The target is a glutaredoxin family protein from Gammaproteobacteria, and the binder is a nanobody. Everything said here about structure and binding strength was computed; none of it was measured in an assay. Residues are numbered sequentially along each chain, not by an antibody scheme.

Target sequence: MTRRLTVYVRSGCHLCDDMLQALAEWRSQRAFELDVVDILGKPELESAWGTKIPVLAAEGREICHYYLDPLALEQYIGSA

Starting nanobody, the first working design: EVQLVESGGGLVQAGGSLRLSCVASGITVEDSALAWYRQPPGNERDWVATIFKDLISYADSVKGRFTVSRDNAKNTLYLQMNSLEPEDTATYYCWDLSNAIWGQGTLVTVSS

Computed backbone of the complex, before any changes:
Amino acid sequence: MTRRLTVYVRSGCHLCDDMLQALAEWRSQRAFELDVVDILGKPELESAWGTKIPVLAAEGREICHYYLDPLALEQYIGSA
Amino acid sequence: EVQLVESGGGLVQAGGSLRLSCVASGITVEDSALAWYRQPPGNERDWVATIFKDLISYADSVKGRFTVSRDNAKNTLYLQMNSLEPEDTATYYCWDLSNAIWGQGTLVTVSS
Repeated sequence: MTRRLTVYVRSGCHLCDDMLQALAEWRSQRAFELDVVDILGKPELESAWGTKIPVLAAEGREICHYYLDPLALEQYIGSA
Repeated sequence: EVQLVESGGGLVQAGGSLRLSCVASGITVEDSALAWYRQPPGNERDWVATIFKDLISYADSVKGRFTVSRDNAKNTLYLQMNSLEPEDTATYYCWDLSNAIWGQGTLVTVSS
């Protein structure tokens, strides 16, 4: 079963570039689906995630923020 | 249905330049998270670059030499490759991060 992750980002965010790069590299080696969501102009998302951008999440729960946590991601994907 | 079609590959001498194209359908390149990958002969697929809106990232091996851009009117993603080296020889793929869709690839051969 392929896992679906969401990464919340904002335009002009340096750390978001790093997170997207890391996720792209992981997808070359692991199967998962990824939704990339810009939170700009979405008050619900800005309220939930705006101070923690970038946030990698699944099923409404945070996996990591600021930097990709390989152990947390592997634990989530492997728990299937 | 999402489809990605790469083109622009070919034989080029070291130090030369080449621009690859990825024409998309079923998505809008302006609003999509897209990436370029490459697979050198006999090796695994390596990440090259990612673009989402104004967020653009490059692999260290291509920084300063490769540039990603879009033409929203043609719904096309580009990879401008300058100062090409023999180790850049690979089949280049574009990829839609959200839908996990690969193109068919376009071969770039860099000779010394």

## Variant 1: Lys53Arg and Leu97Tyr

Lys53Arg in CDR2 and Leu97Tyr in CDR3 were made together, and the variant was a poorer predicted binder than the starting design. The first substitution kept a positive charge while changing the shape of the group that carries it. The second replaced an aliphatic side chain with a larger aromatic one bearing a hydroxyl. Neither the starting design nor the variant settled into a reliable modelled position on the target, so no contact can be assigned to either residue and the result has no structural explanation. Lys53 and Leu97 were retained.

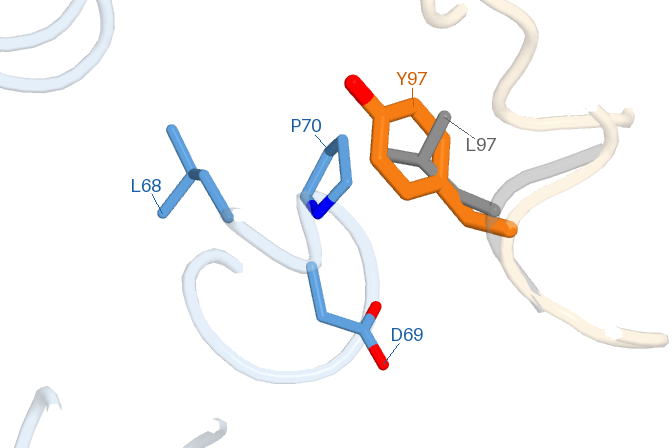
Close-up of Leu97Tyr, with the old binder laid onto the new pose, near target residues Leu68, Asp69 and Pro70; the old side chain is gray, the new one orange and the target's residues blue. Throughout, dashed lines are the polar contacts of just the one model drawn; the description keeps to bonds found in a majority of the models.

## Variant 2: Leu55Ile and Ser98Asn

Leu55Ile in CDR2 was combined with Ser98Asn in CDR3. Predicted affinity was lower than for the working design. Leu55Ile is a conservative change that moves the branch point of a nonpolar side chain closer to the backbone, whereas Ser98Asn exchanges a small hydroxyl group for a bulkier amide. The model still gave no dependable placement of the nanobody, before or after, so the contacts cannot show which change mattered. Both were dropped.

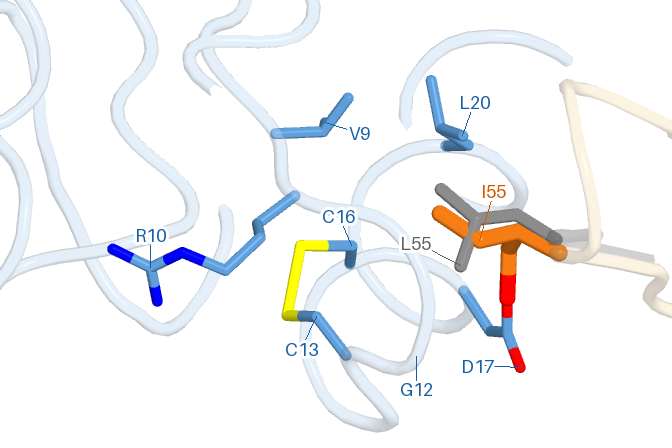
Close-up of Leu55Ile near target residues Val9, Arg10, Gly12, Cys13, Cys16, Asp17 and Leu20.

## Variant 3: Phe52Leu and Asp54Lys

Two CDR2 positions changed here: Phe52Leu removed an aromatic ring, and Asp54Lys turned a negative charge into a positive one. This variant scored below the working design. With the binding position still unresolved in both models, it would be guesswork to say what either residue had been touching, or whether the lost ring or the reversed charge was responsible. The working design kept Phe52 and Asp54.

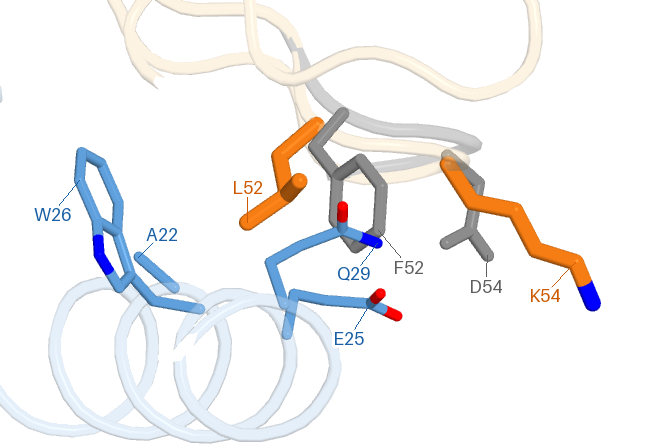
Close-up of Phe52Leu and Asp54Lys, with the old binder laid onto the new pose, near target residues Ala22, Glu25, Trp26 and Gln29.

## Variant 4: Thr50Phe and Phe52Asp

Thr50Phe and Phe52Asp, both in CDR2, were tried as a pair, and the result was predicted to bind more weakly. Together they placed a large aromatic group at position 50 and replaced the one at position 52 with a small, charged side chain. Once again neither model offered a trustworthy interface, and the reason for the result stays open. The starting sequence therefore remained the working design.

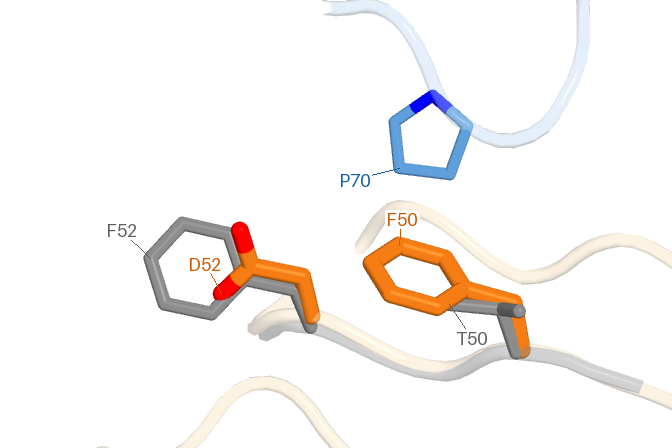
Close-up of Thr50Phe and Phe52Asp, with the old binder laid onto the new pose, near target residue Pro70.

## Variant 5: Trp95Glu and Asn99Tyr

Trp95Glu and Asn99Tyr changed two CDR3 residues at once, and predicted affinity was much higher. The modelled complex now had a definite arrangement. Binder Glu95 formed a salt bridge with target Arg27, while binder Tyr99 made only a glancing contact with target Glu33. No earlier contacts are available for comparison. A likely contribution came from placing a polar, negatively charged side chain opposite a positive one, where Trp had offered a bulky ring system. The two substitutions were not separated, however, so Tyr99 may also have mattered. Both were carried forward into a new working design.

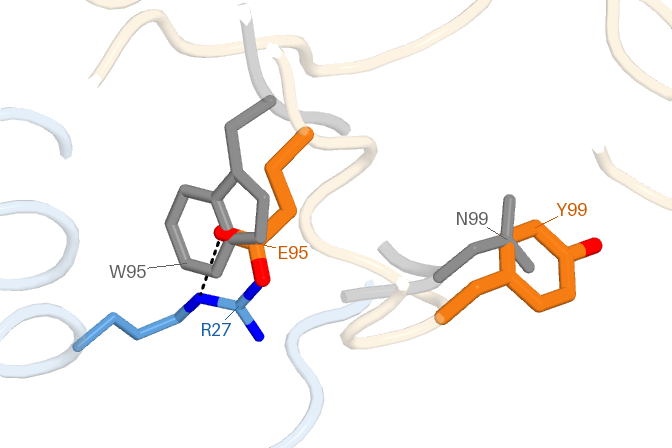
Close-up of Trp95Glu and Asn99Tyr near target residue Arg27.

## Variant 6: Asp54Glu, Leu55Tyr and Tyr58Met

Three CDR2 substitutions, Asp54Glu, Leu55Tyr and Tyr58Met, were introduced together and were predicted to destabilize the complex strongly. In the working design, the Asp54 side chain hydrogen-bonded to target Ser11 and to the backbone of target Gly12. Glu54 kept the Gly12 bond but lost the one to Ser11.

Leu55 had lain against target Val9, Asp17 and Leu20. Tyr55 gained a hydrogen bond to the backbone of target Arg10 and touched Cys16, but gave up Val9. Tyr58's slight contact with target Gln21 vanished with Met. Unchanged binder residues Phe52 and Lys53 also lost their contacts with target Asp38. That wider loss may have contributed, but the three changes cannot be ranked. None was kept.

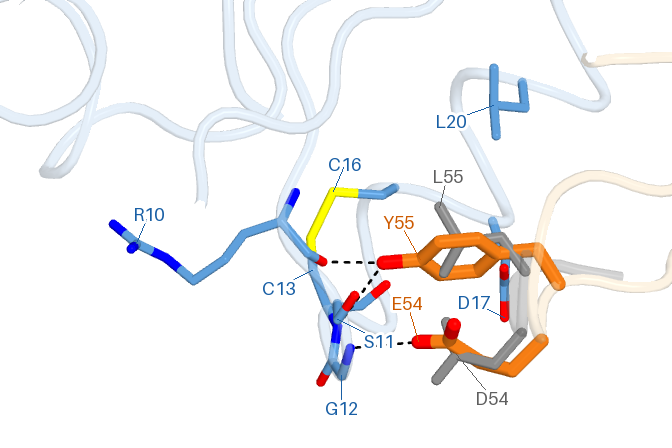
Close-up of Asp54Glu and Leu55Tyr near target residues Arg10, Ser11, Gly12, Cys13, Cys16, Asp17 and Leu20.

## Variant 7: Ala100Asn

Ala100Asn, a single change in CDR3, was a poorer predicted binder than the working design. Ala100 had sat at the margin of target Arg27 and Glu33. Asn100 made fuller contact with Arg27 but no longer touched Glu33. Elsewhere, binder Asp54 lost its hydrogen bond to target Ser11, and the backbones of Leu97 and Ser98 lost hydrogen bonds to target Leu34 and Arg4, respectively. One possible reading is that the larger polar side chain disturbed neighboring CDR3 contacts by more than its own new contact repaid. Ala100 stayed in place.

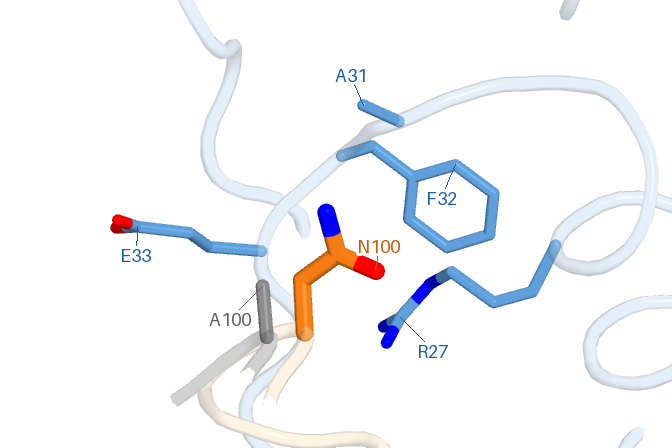
Close-up of Ala100Asn near target residues Arg27, Ala31, Phe32 and Glu33.

## Variant 8: Glu95Trp, Ser98Leu and Tyr99Asn

Glu95Trp and Tyr99Asn restored the starting residues at two CDR3 positions, while Ser98Leu altered a third. Predicted affinity fell far below that of the working design. Before the change, Glu95 bridged to target Arg27, and the Ser98 side chain hydrogen-bonded to target Asp35 and to the backbone of Leu34. The backbone of Ser98 also bonded to Arg4 and to the Leu34 backbone.

The variant no longer had a reliable modelled position, so its replacement contacts are unknown. Leu98 cannot form the side-chain hydrogen bonds that Ser98 made, which may have added to the loss, but the three effects remain entangled. All three substitutions were rejected.

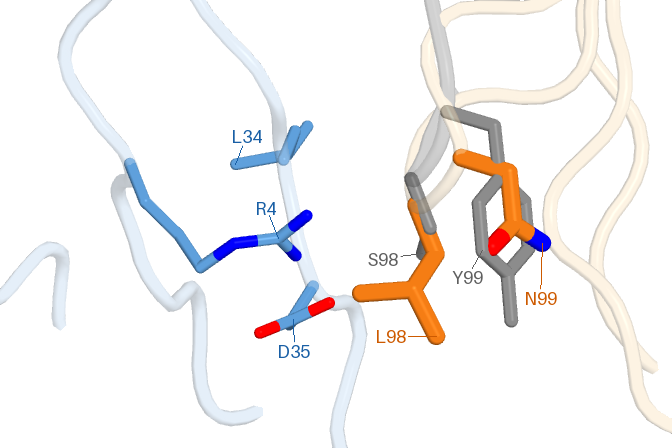
Close-up of Ser98Leu and Tyr99Asn, with the variant laid onto the earlier design's pose, near target residues Arg4, Leu34 and Asp35.

## Variant 9: Ile56Thr, Ser57Asn and Asp96Glu

Ile56Thr and Ser57Asn in CDR2 were joined by Asp96Glu in CDR3, and the variant was predicted to bind far more weakly. Ile56 had used its backbone to hydrogen-bond with target Asp17; Thr56 kept only a marginal contact there. Asn57, by contrast, improved on Ser57's light contacts, bonding through its side chain to the Asp17 backbone and lying against Gln21. Residue 96 remained at the edge of target Arg27, with its negative charge preserved. This mixture of one loss and one gain does not account for so large a drop. The working design was unchanged.

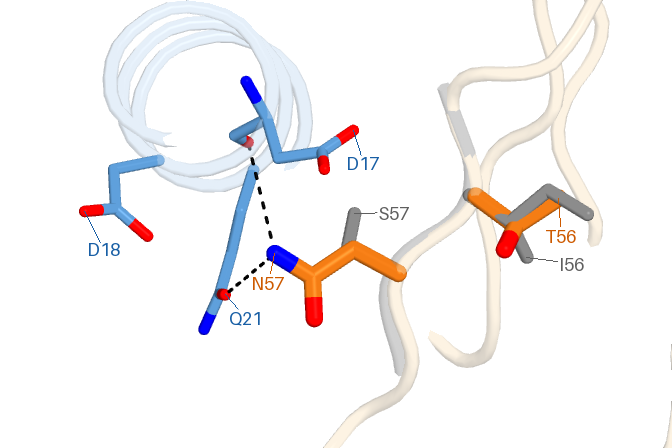
Close-up of Ile56Thr and Ser57Asn near target residues Asp17, Asp18 and Gln21.

## Variant 10: Leu55Ile, Leu97Met and Tyr99Asp

Leu55Ile, Leu97Met and Tyr99Asp were combined across CDR2 and CDR3, and together they scored below the working design. Ile55 retained contact with target Val9 but lost Asp17 and Leu20. Met97 kept its backbone hydrogen bonds to target Arg27 and Leu34, yet its side chain no longer lay against Leu34. Asp99 only brushed Arg4 and Glu33. Poorer nonpolar contact at positions 55 and 97 is a plausible contributor, although Asp54 also lost contacts nearby and no single change was isolated. Leu55, Leu97 and Tyr99 were retained.

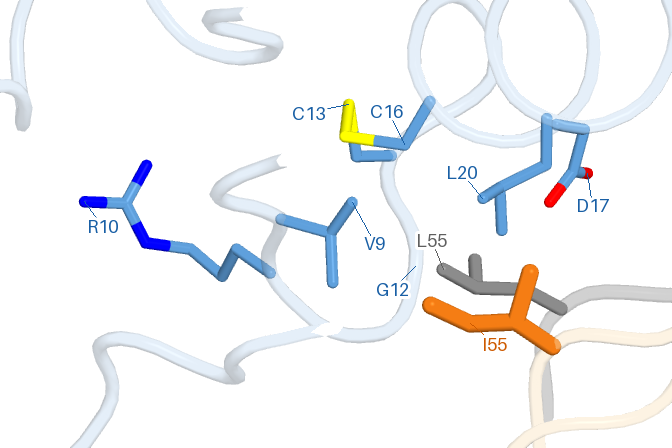
Close-up of Leu55Ile near target residues Val9, Arg10, Gly12, Cys13, Cys16, Asp17 and Leu20.

## Variant 11: Glu30Ser, Glu95Trp and Tyr99Asn

Glu30Ser in CDR1 accompanied Glu95Trp and Tyr99Asn in CDR3; the combination was predicted to destabilize the complex severely. Residue 30 had no lasting contact with the target either before or after. Trp95 still lay against target Arg27, but the salt bridge made by Glu95 was gone. Asn99 lost Tyr99's faint contact with Glu33, and Ser98 lost hydrogen bonds to Arg4 and Asp35. The missing polar pairing with Arg27 probably hurt, though the change at position 99 came with it. None of these substitutions was adopted.

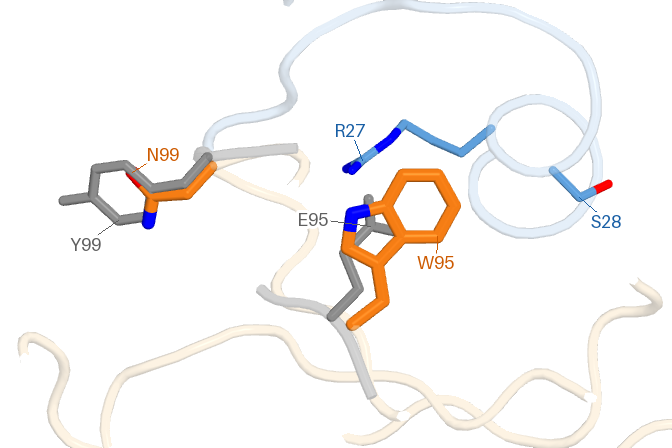
Close-up of Glu95Trp and Tyr99Asn near target residues Arg27 and Ser28.

## Variant 12: Ala33Pro and Asp96Tyr

Ala33Pro in CDR1 and Asp96Tyr in CDR3 gave a variant that was a poorer predicted binder. Pro33 preserved the contact that Ala33 had made with target Val36. Tyr96, however, lost Asp96's slight contact with target Arg27. The neighboring Leu97 also lost its contacts with Arg27, including a backbone hydrogen bond, while binder Tyr37 gained a hydrogen bond to that same target residue. Replacing a small acidic side chain with a large aromatic one near Arg27 may have been unfavorable, but the pair was not tested separately. Ala33 and Asp96 remained.

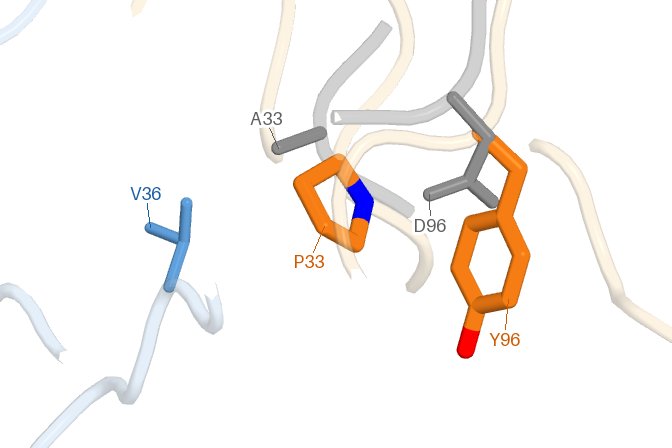
Close-up of Ala33Pro and Asp96Tyr near target residue Val36.

## Variant 13: Asp54Ser

With Asp54Ser in CDR2 as the only change, predicted affinity was about the same. The Asp54 side chain had hydrogen bonds to target Ser11 and to the backbone of Gly12; Ser54 merely skirted both residues. Those bonds apparently added little net predicted strength, perhaps because a polar side chain at this spot gives up water to form them. The working design kept Asp54.

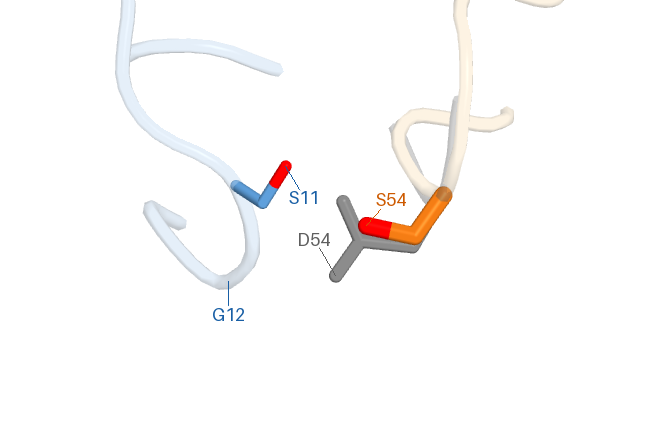
Close-up of Asp54Ser near target residues Ser11 and Gly12.

## Variant 14: Asp54Asn

Asp54Asn removed the negative charge while keeping a similar size, and it scored level with the working design. Asn54 preserved the side-chain hydrogen bond to the backbone of target Gly12 but lost the bond to Ser11. Leu97 in CDR3 also lost its contact with the side chain of target Arg27. The near-equal result suggests that a negative charge at position 54 is not essential. Asp54 was again retained.

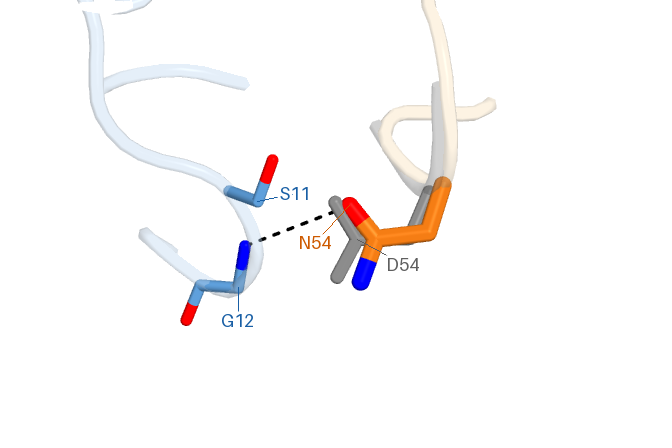
Close-up of Asp54Asn near target residues Ser11 and Gly12.

## Variant 15: Ala100Asp

Ala100Asp put a negative charge into CDR3, with essentially no change in predicted affinity. Like Ala100, Asp100 made only light contacts with target Arg27 and Glu33, adding another with Thr2. Any attraction to positive Arg27 may have been offset by repulsion from negative Glu33. Ala100 stayed in the working design.

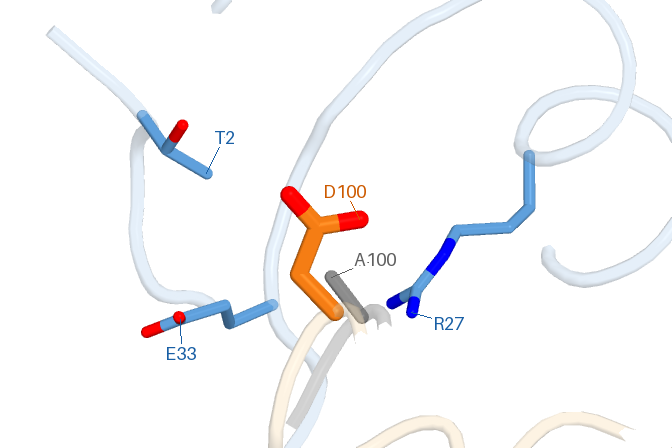
Close-up of Ala100Asp near target residues Thr2, Arg27 and Glu33.

## Variant 16: Asp54Thr

Asp54Thr, another lone CDR2 substitution, was predicted to bind about as tightly as the working design. Thr54 lost both hydrogen bonds made by the Asp54 side chain and kept only slight contact with target Ser11 and Gly12. The result is consistent with a position that tolerates small polar side chains, whether or not they are charged. Thr54 was not carried forward.

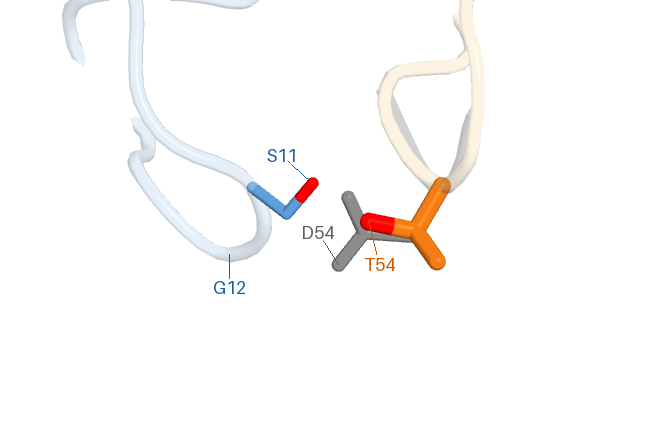
Close-up of Asp54Thr near target residues Ser11 and Gly12.

## Variant 17: Ala100Thr

Ala100Thr in CDR3 was a better predicted binder than the working design. Ala100 had made only peripheral contacts with target Arg27 and Glu33, whereas Thr100 lay against target Phe32. Thr is larger than Ala and has a methyl group that suits a nonpolar aromatic neighbor, a likely reason for the gain. Because this was the only substitution, the predicted improvement can be assigned to it. Thr100 joined the working design.

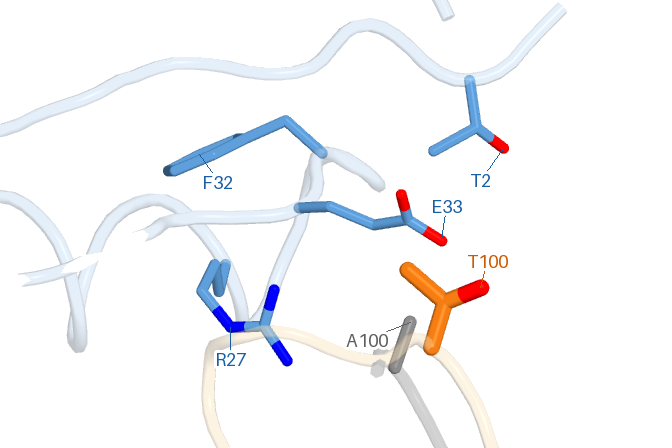
Close-up of Ala100Thr near target residues Thr2, Arg27, Phe32 and Glu33.

## Variant 18: Leu55His, Glu95Gln and Leu97Phe

Leu55His in CDR2 was combined with Glu95Gln and Leu97Phe in CDR3, and the variant was predicted to bind more tightly than the working design. His55 kept Leu55's contact with target Leu20 and added side-chain hydrogen bonds to Asp17 and to the backbone of Arg10. Gln95 exchanged the salt bridge with Arg27 for a hydrogen bond. Phe97 retained the backbone bonds to Arg27 and Leu34 and spread over Ala24, Leu34 and Val36.

Binder framework residues Glu44 and Arg45 also gained contacts with target Gln29, while the backbones of Ile56 and Ser98 lost hydrogen bonds to Asp17 and Arg4. The broader aromatic contact of Phe97 with nonpolar residues probably helped, but the three changes were not separated. All were adopted.

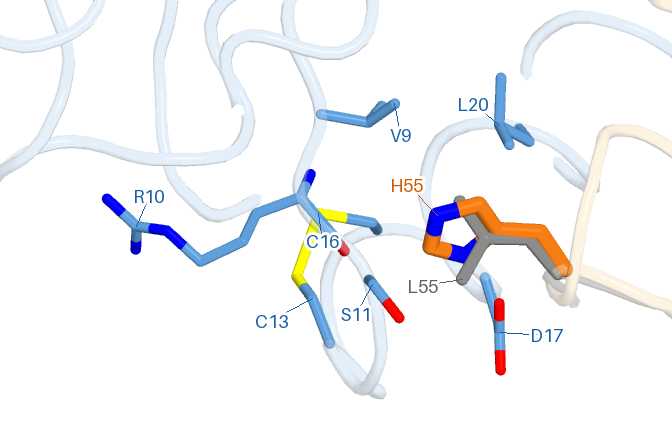
Close-up of Leu55His near target residues Val9, Arg10, Ser11, Cys13, Cys16, Asp17 and Leu20.

## The final design

This last variant was the best overall, with predicted affinity far above that of the starting design. It differs from the start by Leu55His, Trp95Gln, Leu97Phe, Asn99Tyr and Ala100Thr.

Final nanobody: EVQLVESGGGLVQAGGSLRLSCVASGITVEDSALAWYRQPPGNERDWVATIFKDHISYADSVKGRFTVSRDNAKNTLYLQMNSLEPEDTATYYCQDFSYTIWGQGTLVTVSS

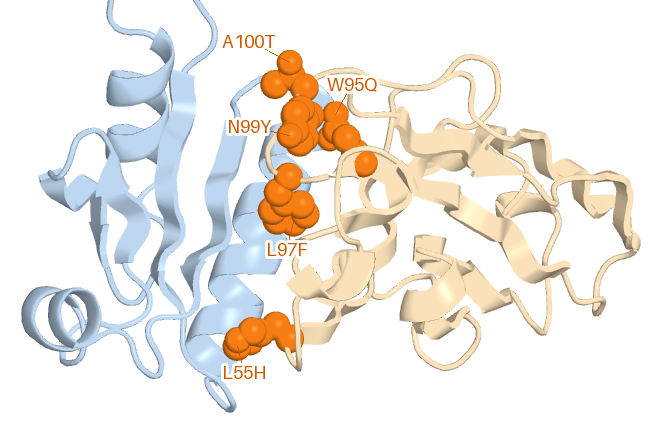
The whole final complex, with the target in pale blue, the binder in pale orange and the side chains that differ from the start shown as orange spheres.

## What this target wants from a binder

The predictions favor a CDR3 that runs along target Arg27 and the Phe32 to Val36 stretch. Position 95 appears to need a polar side chain that can pair with Arg27: Glu and Gln both appeared in improved designs, while returns to Trp fared badly, always alongside a change at 99. Position 97 seems to suit a nonpolar side chain, with Phe covering Ala24, Leu34 and Val36. At 98, a small Ser that can hydrogen-bond to Asp35 and the Leu34 backbone looks preferable to Leu or Asn, though neither was tested alone. Position 100 gives the clearest lesson: Thr helped, Asp was neutral and Asn hurt.

In CDR2, position 55 favors a side chain that reaches Leu20 and can also bond to Asp17, as His does; Ile and Tyr appeared only in weaker combinations. Position 54 tolerates Asp, Ser, Asn or Thr, so extra hydrogen bonds there are a poor place to seek gains. Phe52 and Lys53, which meet Asp38 in the final model, are best left alone until tested singly.

The predictions advise against bulky Trp at 95 and against judging a change by its contact tally alone.